# Designing an antibody against PrtN

The target is the pyocin activator protein PrtN from Acinetobacter: MNHLNTIDYLFLQFRSIHIKLEDIRTVYYSHLCPEKMKEKARQQQLPFTCFRIDEGSQKGHFFVEIHELARAIDEIYLKNHQSFKSAVQKSTKPKE

The starting antibody Fv, numbered sequentially along each chain, is: VH: EVKLVESGGGLVQPGGSLRLSCATSGFFLKYYDMAWVRQPPGKALEWLAFIRDDYYGGTTDYSASVKGRFTISRDNSQSILYLQMNTLRAEDSATYYCARVHTRNDALDYWGQGTLVTVSA VL: QVLMTQTPLSLPVSLGDQASISCRSSQSLLSSNGNTYLEWYLQKPGQSPKLLIYKASNRASGVPDRFSGSGSGTDFTLKISRVEAEDLGVYYCFQSLQMPHTFGGGTKLEIK

Every structure and every verdict on binding here comes from computation, not experiment.

## CDR-H3 and the loops around it

What does heavy K30Y/R104K/D109E with light A56V do? This mutant is inferior by the score to the parent, the best design so far. Heavy R104 lies against target loop residues P47, F48 and T49, while the other replaced residues make little or no contact. The mutant has no reliable predicted placement, so the cause is unclear.

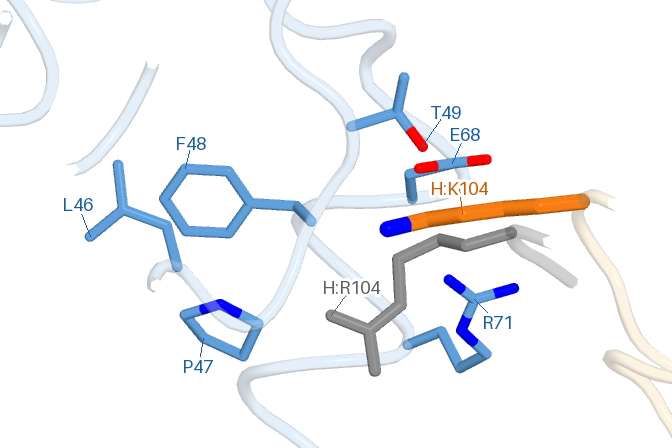
Heavy R104K near target P47, F48, T49 and R71, with the old side chain gray, the new one orange and target residues blue. Throughout, dashed lines are the polar contacts of just the one model drawn; some don't hold up in repeat predictions, and the text doesn't count them.

How does heavy Y32L/Y55H/R104K compare? It is far inferior by the score and cannot be positioned with confidence. In the parent, heavy Y32 (CDR-H1) hydrogen-bonds to target E75, and heavy Y55 (CDR-H2) to target E65. Leucine has no hydrogen-bond donor and histidine has less reach, so either could contribute.

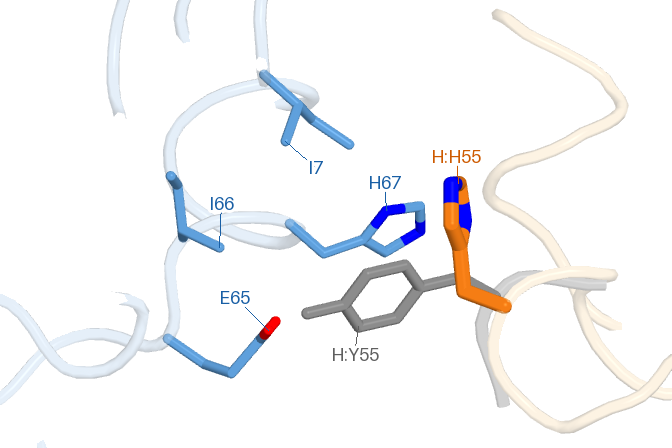
Heavy Y55H, overlaid on the parent's pose, near target E65 and H67.

What about heavy G26N/K30W/Y31H/T103S? By the score it is far inferior, and its placement is uncertain. Heavy Y31 rests along the target helix at H67, A70, R71 and D74, hydrogen-bonding to D74, and heavy T103 hydrogen-bonds to target R71. Smaller side chains may cover this helix less well.

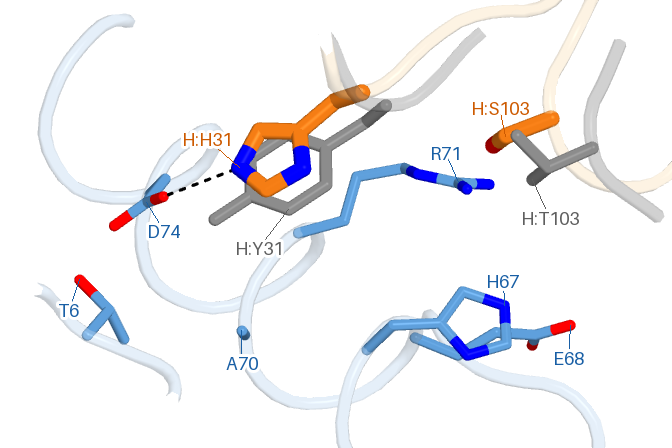
Heavy Y31H/T103S beside target H67, A70, R71 and D74.

Does heavy T103F/R104K/N105H change things? The score puts it about level with the parent, which stays. Heavy F103 still presses on target R71 but loses threonine's hydrogen bond. Heavy K104 only grazes target Q44 and T49, and heavy 105 makes no lasting contact either way. Gains and losses may cancel.

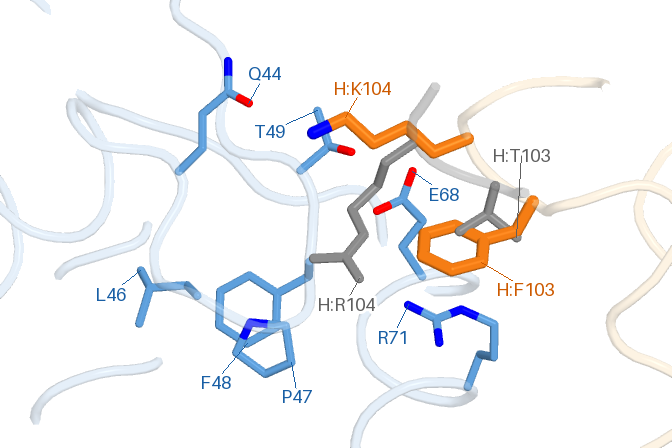
Heavy T103F/R104K near target Q44, P47, T49 and R71.

## CDR-H1 and CDR-H2 along the target helix

Where does heavy F28Y/Y31D/T103D land? It is far inferior by the score, with no dependable binding geometry. Heavy F28 lies against target D74, E75 and L78. Aspartate at heavy 31 would replace a hydrogen-bonding ring with a negative charge beside target D74, a plausible repulsion, though the other substitutions may matter too.

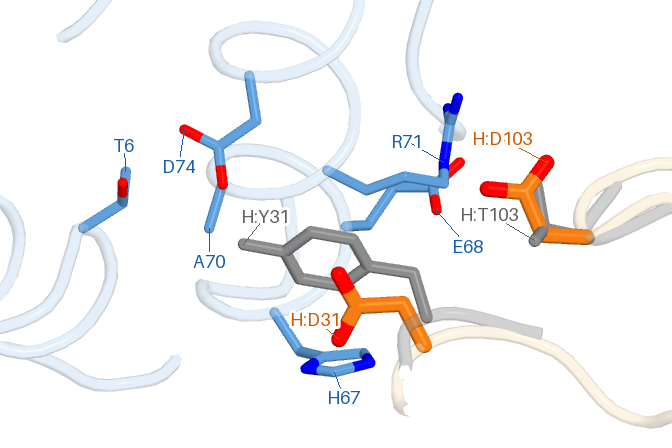
Heavy Y31D/T103D, overlaid on the parent's pose, near target R71 and D74.

How does heavy Y32F/Y55R/Y56T/R104I fare? The score rates it far inferior, and the prediction settles on no clear arrangement. It removes the tyrosine hydroxyls at heavy 32, 55 and 56, residues that hydrogen-bond to target E75 or E65. It also disturbs heavy 104 at the target loop, so no single loss can be blamed.

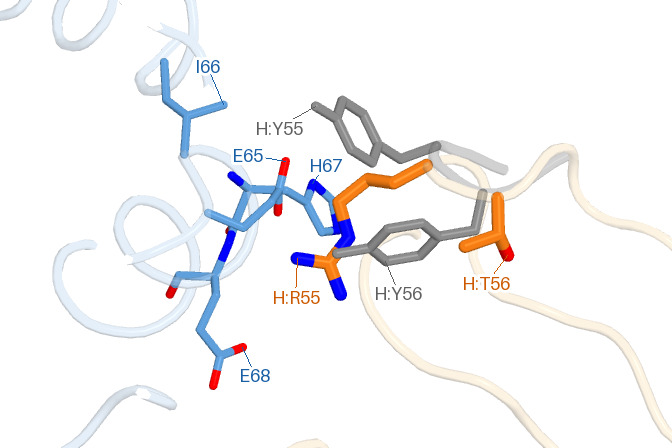
Heavy Y55R/Y56T, overlaid on the parent's pose, near target E65 and H67.

What happens with heavy F28I/D53L/T103F? This mutant is superior by the score and becomes the parent. Heavy I28 stays against target D74 and E75, gives up L78 and gains a backbone hydrogen bond to E75. Heavy L53 trades a hydrogen bond to target H67 for packing, as heavy F103 does at target R71. Nonpolar groups can sit well against the flat faces of histidine and arginine, which may help, but the credit belongs to the set.

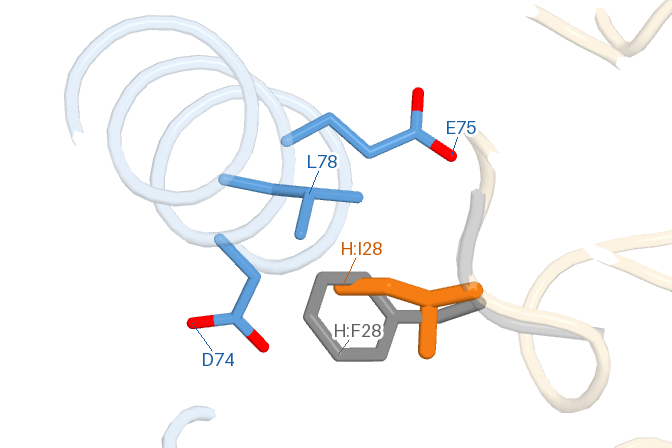
Heavy F28I beside target D74, E75 and L78.

And heavy Y55L/Y56R/F103I? It is far inferior by the score, leaving the complex poorly defined. The parent's heavy Y55 nestles against target I7 and H67, heavy Y55 and Y56 hydrogen-bond to target E65, and heavy F103 leans on target R71. All these rings go at once, so their roles cannot be separated.

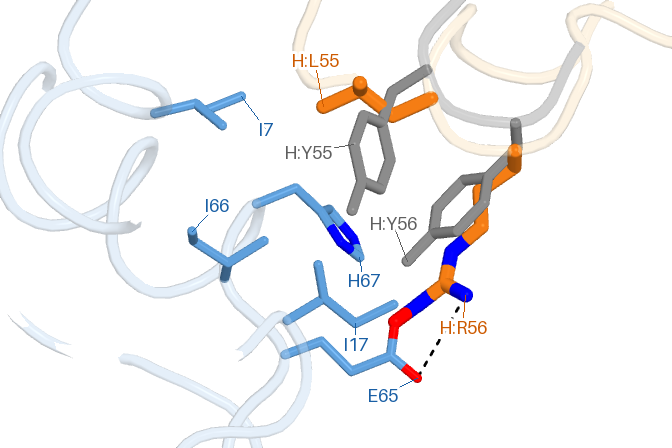
Heavy Y55L/Y56R near target I7, E65 and H67.

What does heavy Y31Q do alone? By the score it is far inferior, and no convincing pose emerges. Glutamine can donate a hydrogen bond but lacks the broad ring that tyrosine lays across target H67, A70, R71 and D74. Hydrogen-bonding ability alone is apparently not enough here.

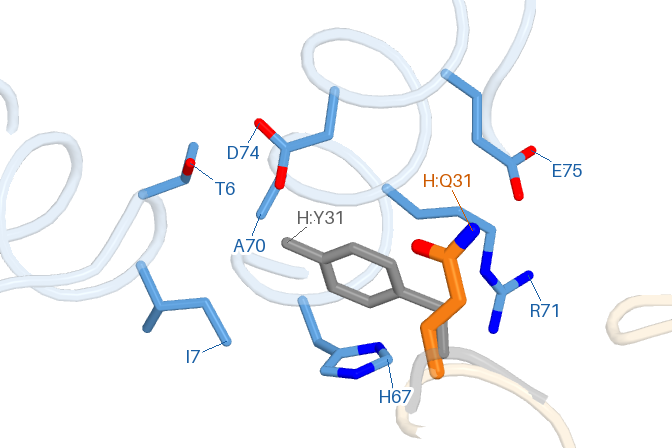
Heavy Y31Q, overlaid on the parent's pose, near target H67, A70, R71 and D74.

## CDR-H3 and CDR-H1 across the helix and loop

What does heavy N105H do alone? Its score is essentially unchanged, and the parent stays. Neither side chain holds a contact with the target, which probably explains the indifference.

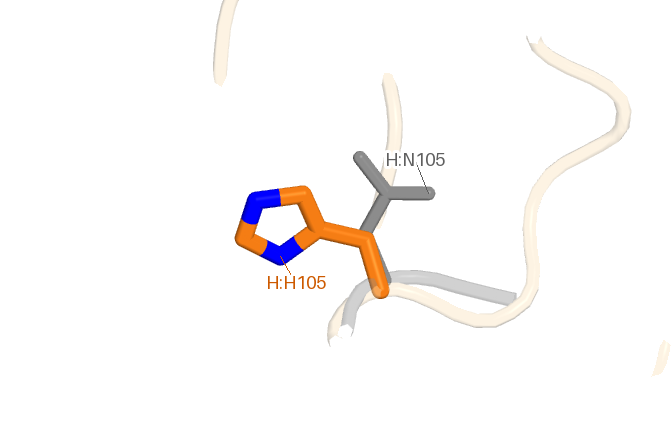
Heavy N105H, with no target residue close enough to draw.

How about heavy I28F/K30Y/F103Y/N105D? It roughly ties by the score and is not kept. Heavy Y103 adds packing on target P47 and E68 and a hydrogen bond to the P47 backbone. Heavy F28 regains target L78 but loses the backbone bond to E75, while heavy 30 and 105 remain peripheral. Extra contacts do not guarantee better predicted binding.

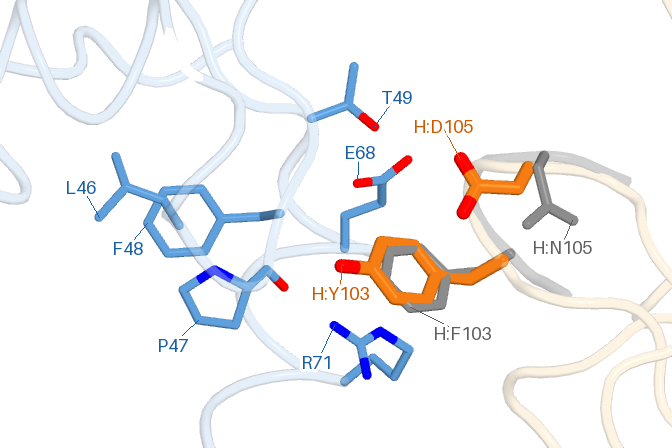
Heavy F103Y/N105D near target P47, E68 and R71.

Where does heavy I28F/Y31M/F103Y fall? It is far inferior by the score, with its position on the target unresolved. The previous mutant tolerated heavy I28F and F103Y, so suspicion falls on heavy Y31M. Methionine offers neither a ring for the helix nor a hydroxyl for target D74.

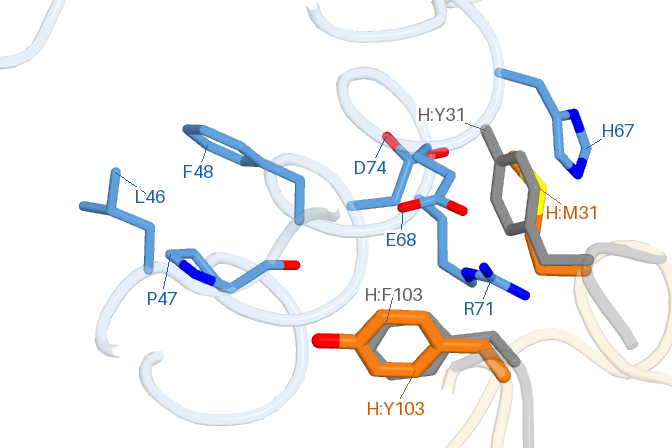
Heavy Y31M/F103Y near target P47, H67, R71 and D74.

What comes of heavy G26R/Y31V/L53S/R104Y? The score again reads far inferior, without a trustworthy model of the complex. The substitutions shrink heavy 31 and 53, which both lean on target H67, and replace heavy R104, which now hydrogen-bonds to the backbone of target L46. Losing heavy Y31 could be sufficient explanation.

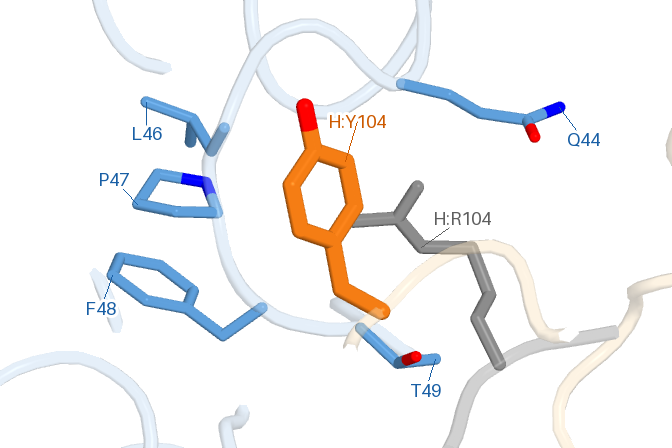
Heavy R104Y beside target L46, P47 and F48.

## CDR-H2 and its neighbors

What does heavy Y56R do alone? It is superior by the score and takes over as parent. Tyrosine's hydrogen bond to target E65 disappears, and arginine merely brushes target H67, so the contacts do not explain the gain. That bond appears dispensable, which points to heavy Y55L or F103I as the trouble in the earlier mutant containing heavy Y56R.

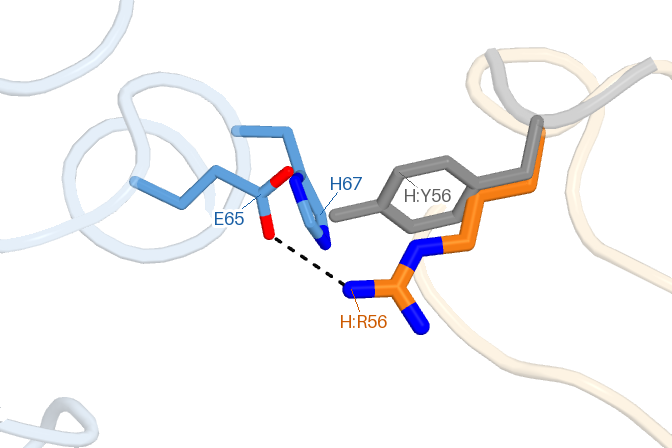
Heavy Y56R near target E65 and H67.

How does heavy D54E/R56K/G58S/R104K do? By the score it is superior, and all its substitutions carry forward. Heavy 54 and 58 stay clear of the target, and heavy K56 skims target H67 as arginine did. Heavy K104 keeps the hydrogen bond to the target L46 backbone and swaps the one to F48 for packing, while heavy L53 regains its packing on target H67. Lysine's charged tip and nonpolar stem may suit this loop, but earlier mutants with heavy R104K did not improve, so it cannot take the credit alone.

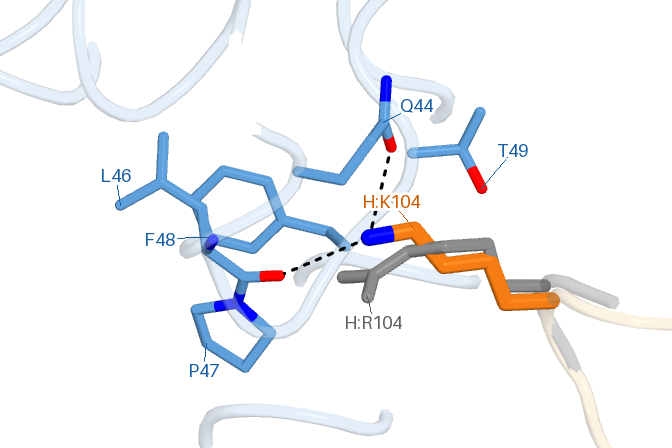
Heavy R104K beside target L46, P47 and F48.

What about heavy F27Y/Y31W/Y32G? This mutant is far inferior by the score. Heavy W31 keeps the hydrogen bond to target D74 and also reaches target I7 and H67, while heavy 27 stays marginal. Heavy G32, however, loses tyrosine's hold on target R71 and E75. Also gone are the heavy I28 backbone bond to target E75 and the packing of heavy L53 on target H67 and heavy Y55 on target I66. Removing heavy Y32 probably hurts, though the bulkier tryptophan could also shift the fit.

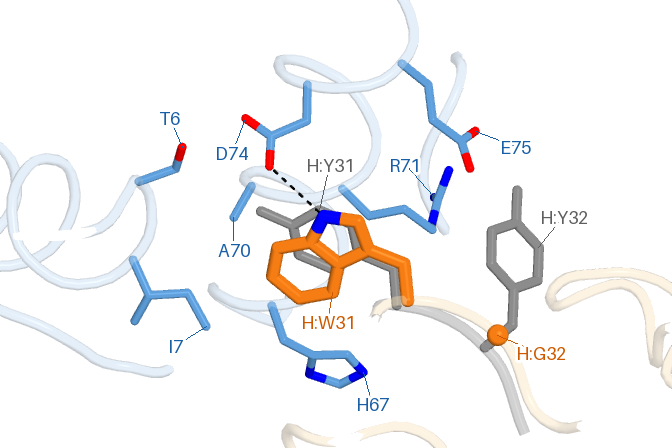
Heavy Y31W/Y32G beside target H67, R71, D74 and E75.

How does heavy F27M/Y31N/Y32R/Y55F compare? The score places it far inferior, and its pose is doubtful. Heavy 31 and 32 lose the rings that cover target R71. Heavy F55 keeps a ring that might still meet target I7, I66 and H67, but these other changes hide its effect.

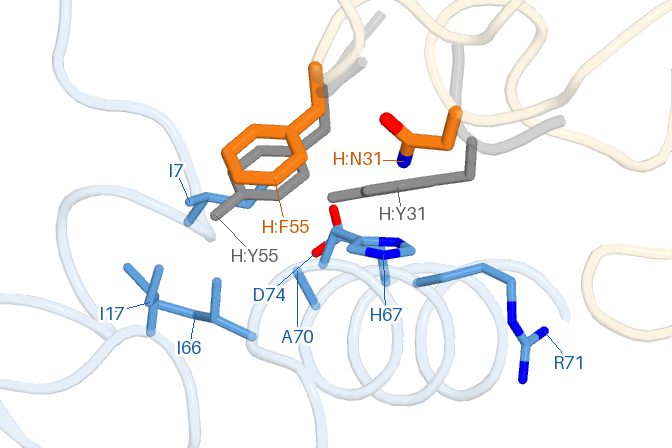
Heavy Y31N/Y55F, overlaid on the parent's pose, near target I7, H67, R71 and D74.

## What the target asks of a binder

The best design carries heavy F28I/D53L/D54E/Y56K/G58S/T103F/R104K and the original light chain. It is far superior to the start by the score, with a moderately confident predicted interface.

Its sequence is: VH: EVKLVESGGGLVQPGGSLRLSCATSGFILKYYDMAWVRQPPGKALEWLAFIRLEYKGSTTDYSASVKGRFTISRDNSQSILYLQMNTLRAEDSATYYCARVHFKNDALDYWGQGTLVTVSA VL: QVLMTQTPLSLPVSLGDQASISCRSSQSLLSSNGNTYLEWYLQKPGQSPKLLIYKASNRASGVPDRFSGSGSGTDFTLKISRVEAEDLGVYYCFQSLQMPHTFGGGTKLEIK

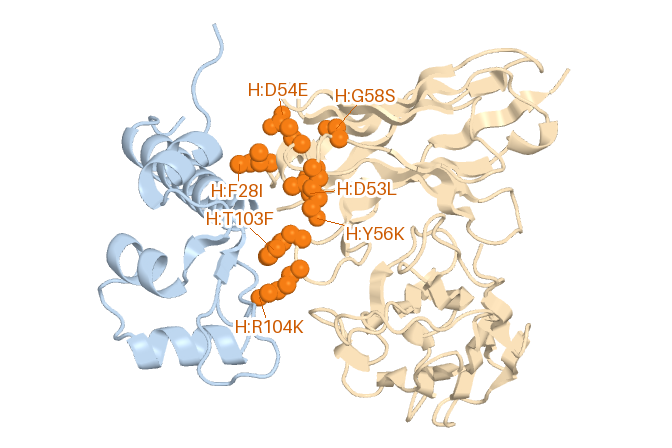
The final complex, with the target pale blue, the binder pale orange and side chains that differ from the start as orange spheres.

The predictions favor a heavy chain that covers the target helix from H67 to L78. Tyrosines at heavy 31 and 32 pack around target R71 and hydrogen-bond to D74 and E75 respectively, while heavy Y55 covers target I7, I66 and H67.

Around them, the favored combination is nonpolar: isoleucine at heavy 28 against target D74, E75 and L78, leucine at heavy 53 against target H67, and phenylalanine at heavy 103 against target P47 and R71. A long basic side chain at heavy 104 reaches the target loop at L46 and F48. Heavy 56 does better with arginine than tyrosine and also accepts lysine.

Above all, the predictions argue against replacing heavy Y31, Y32 or Y55. Every mutant that does so is far inferior, although only heavy Y31 is tested alone.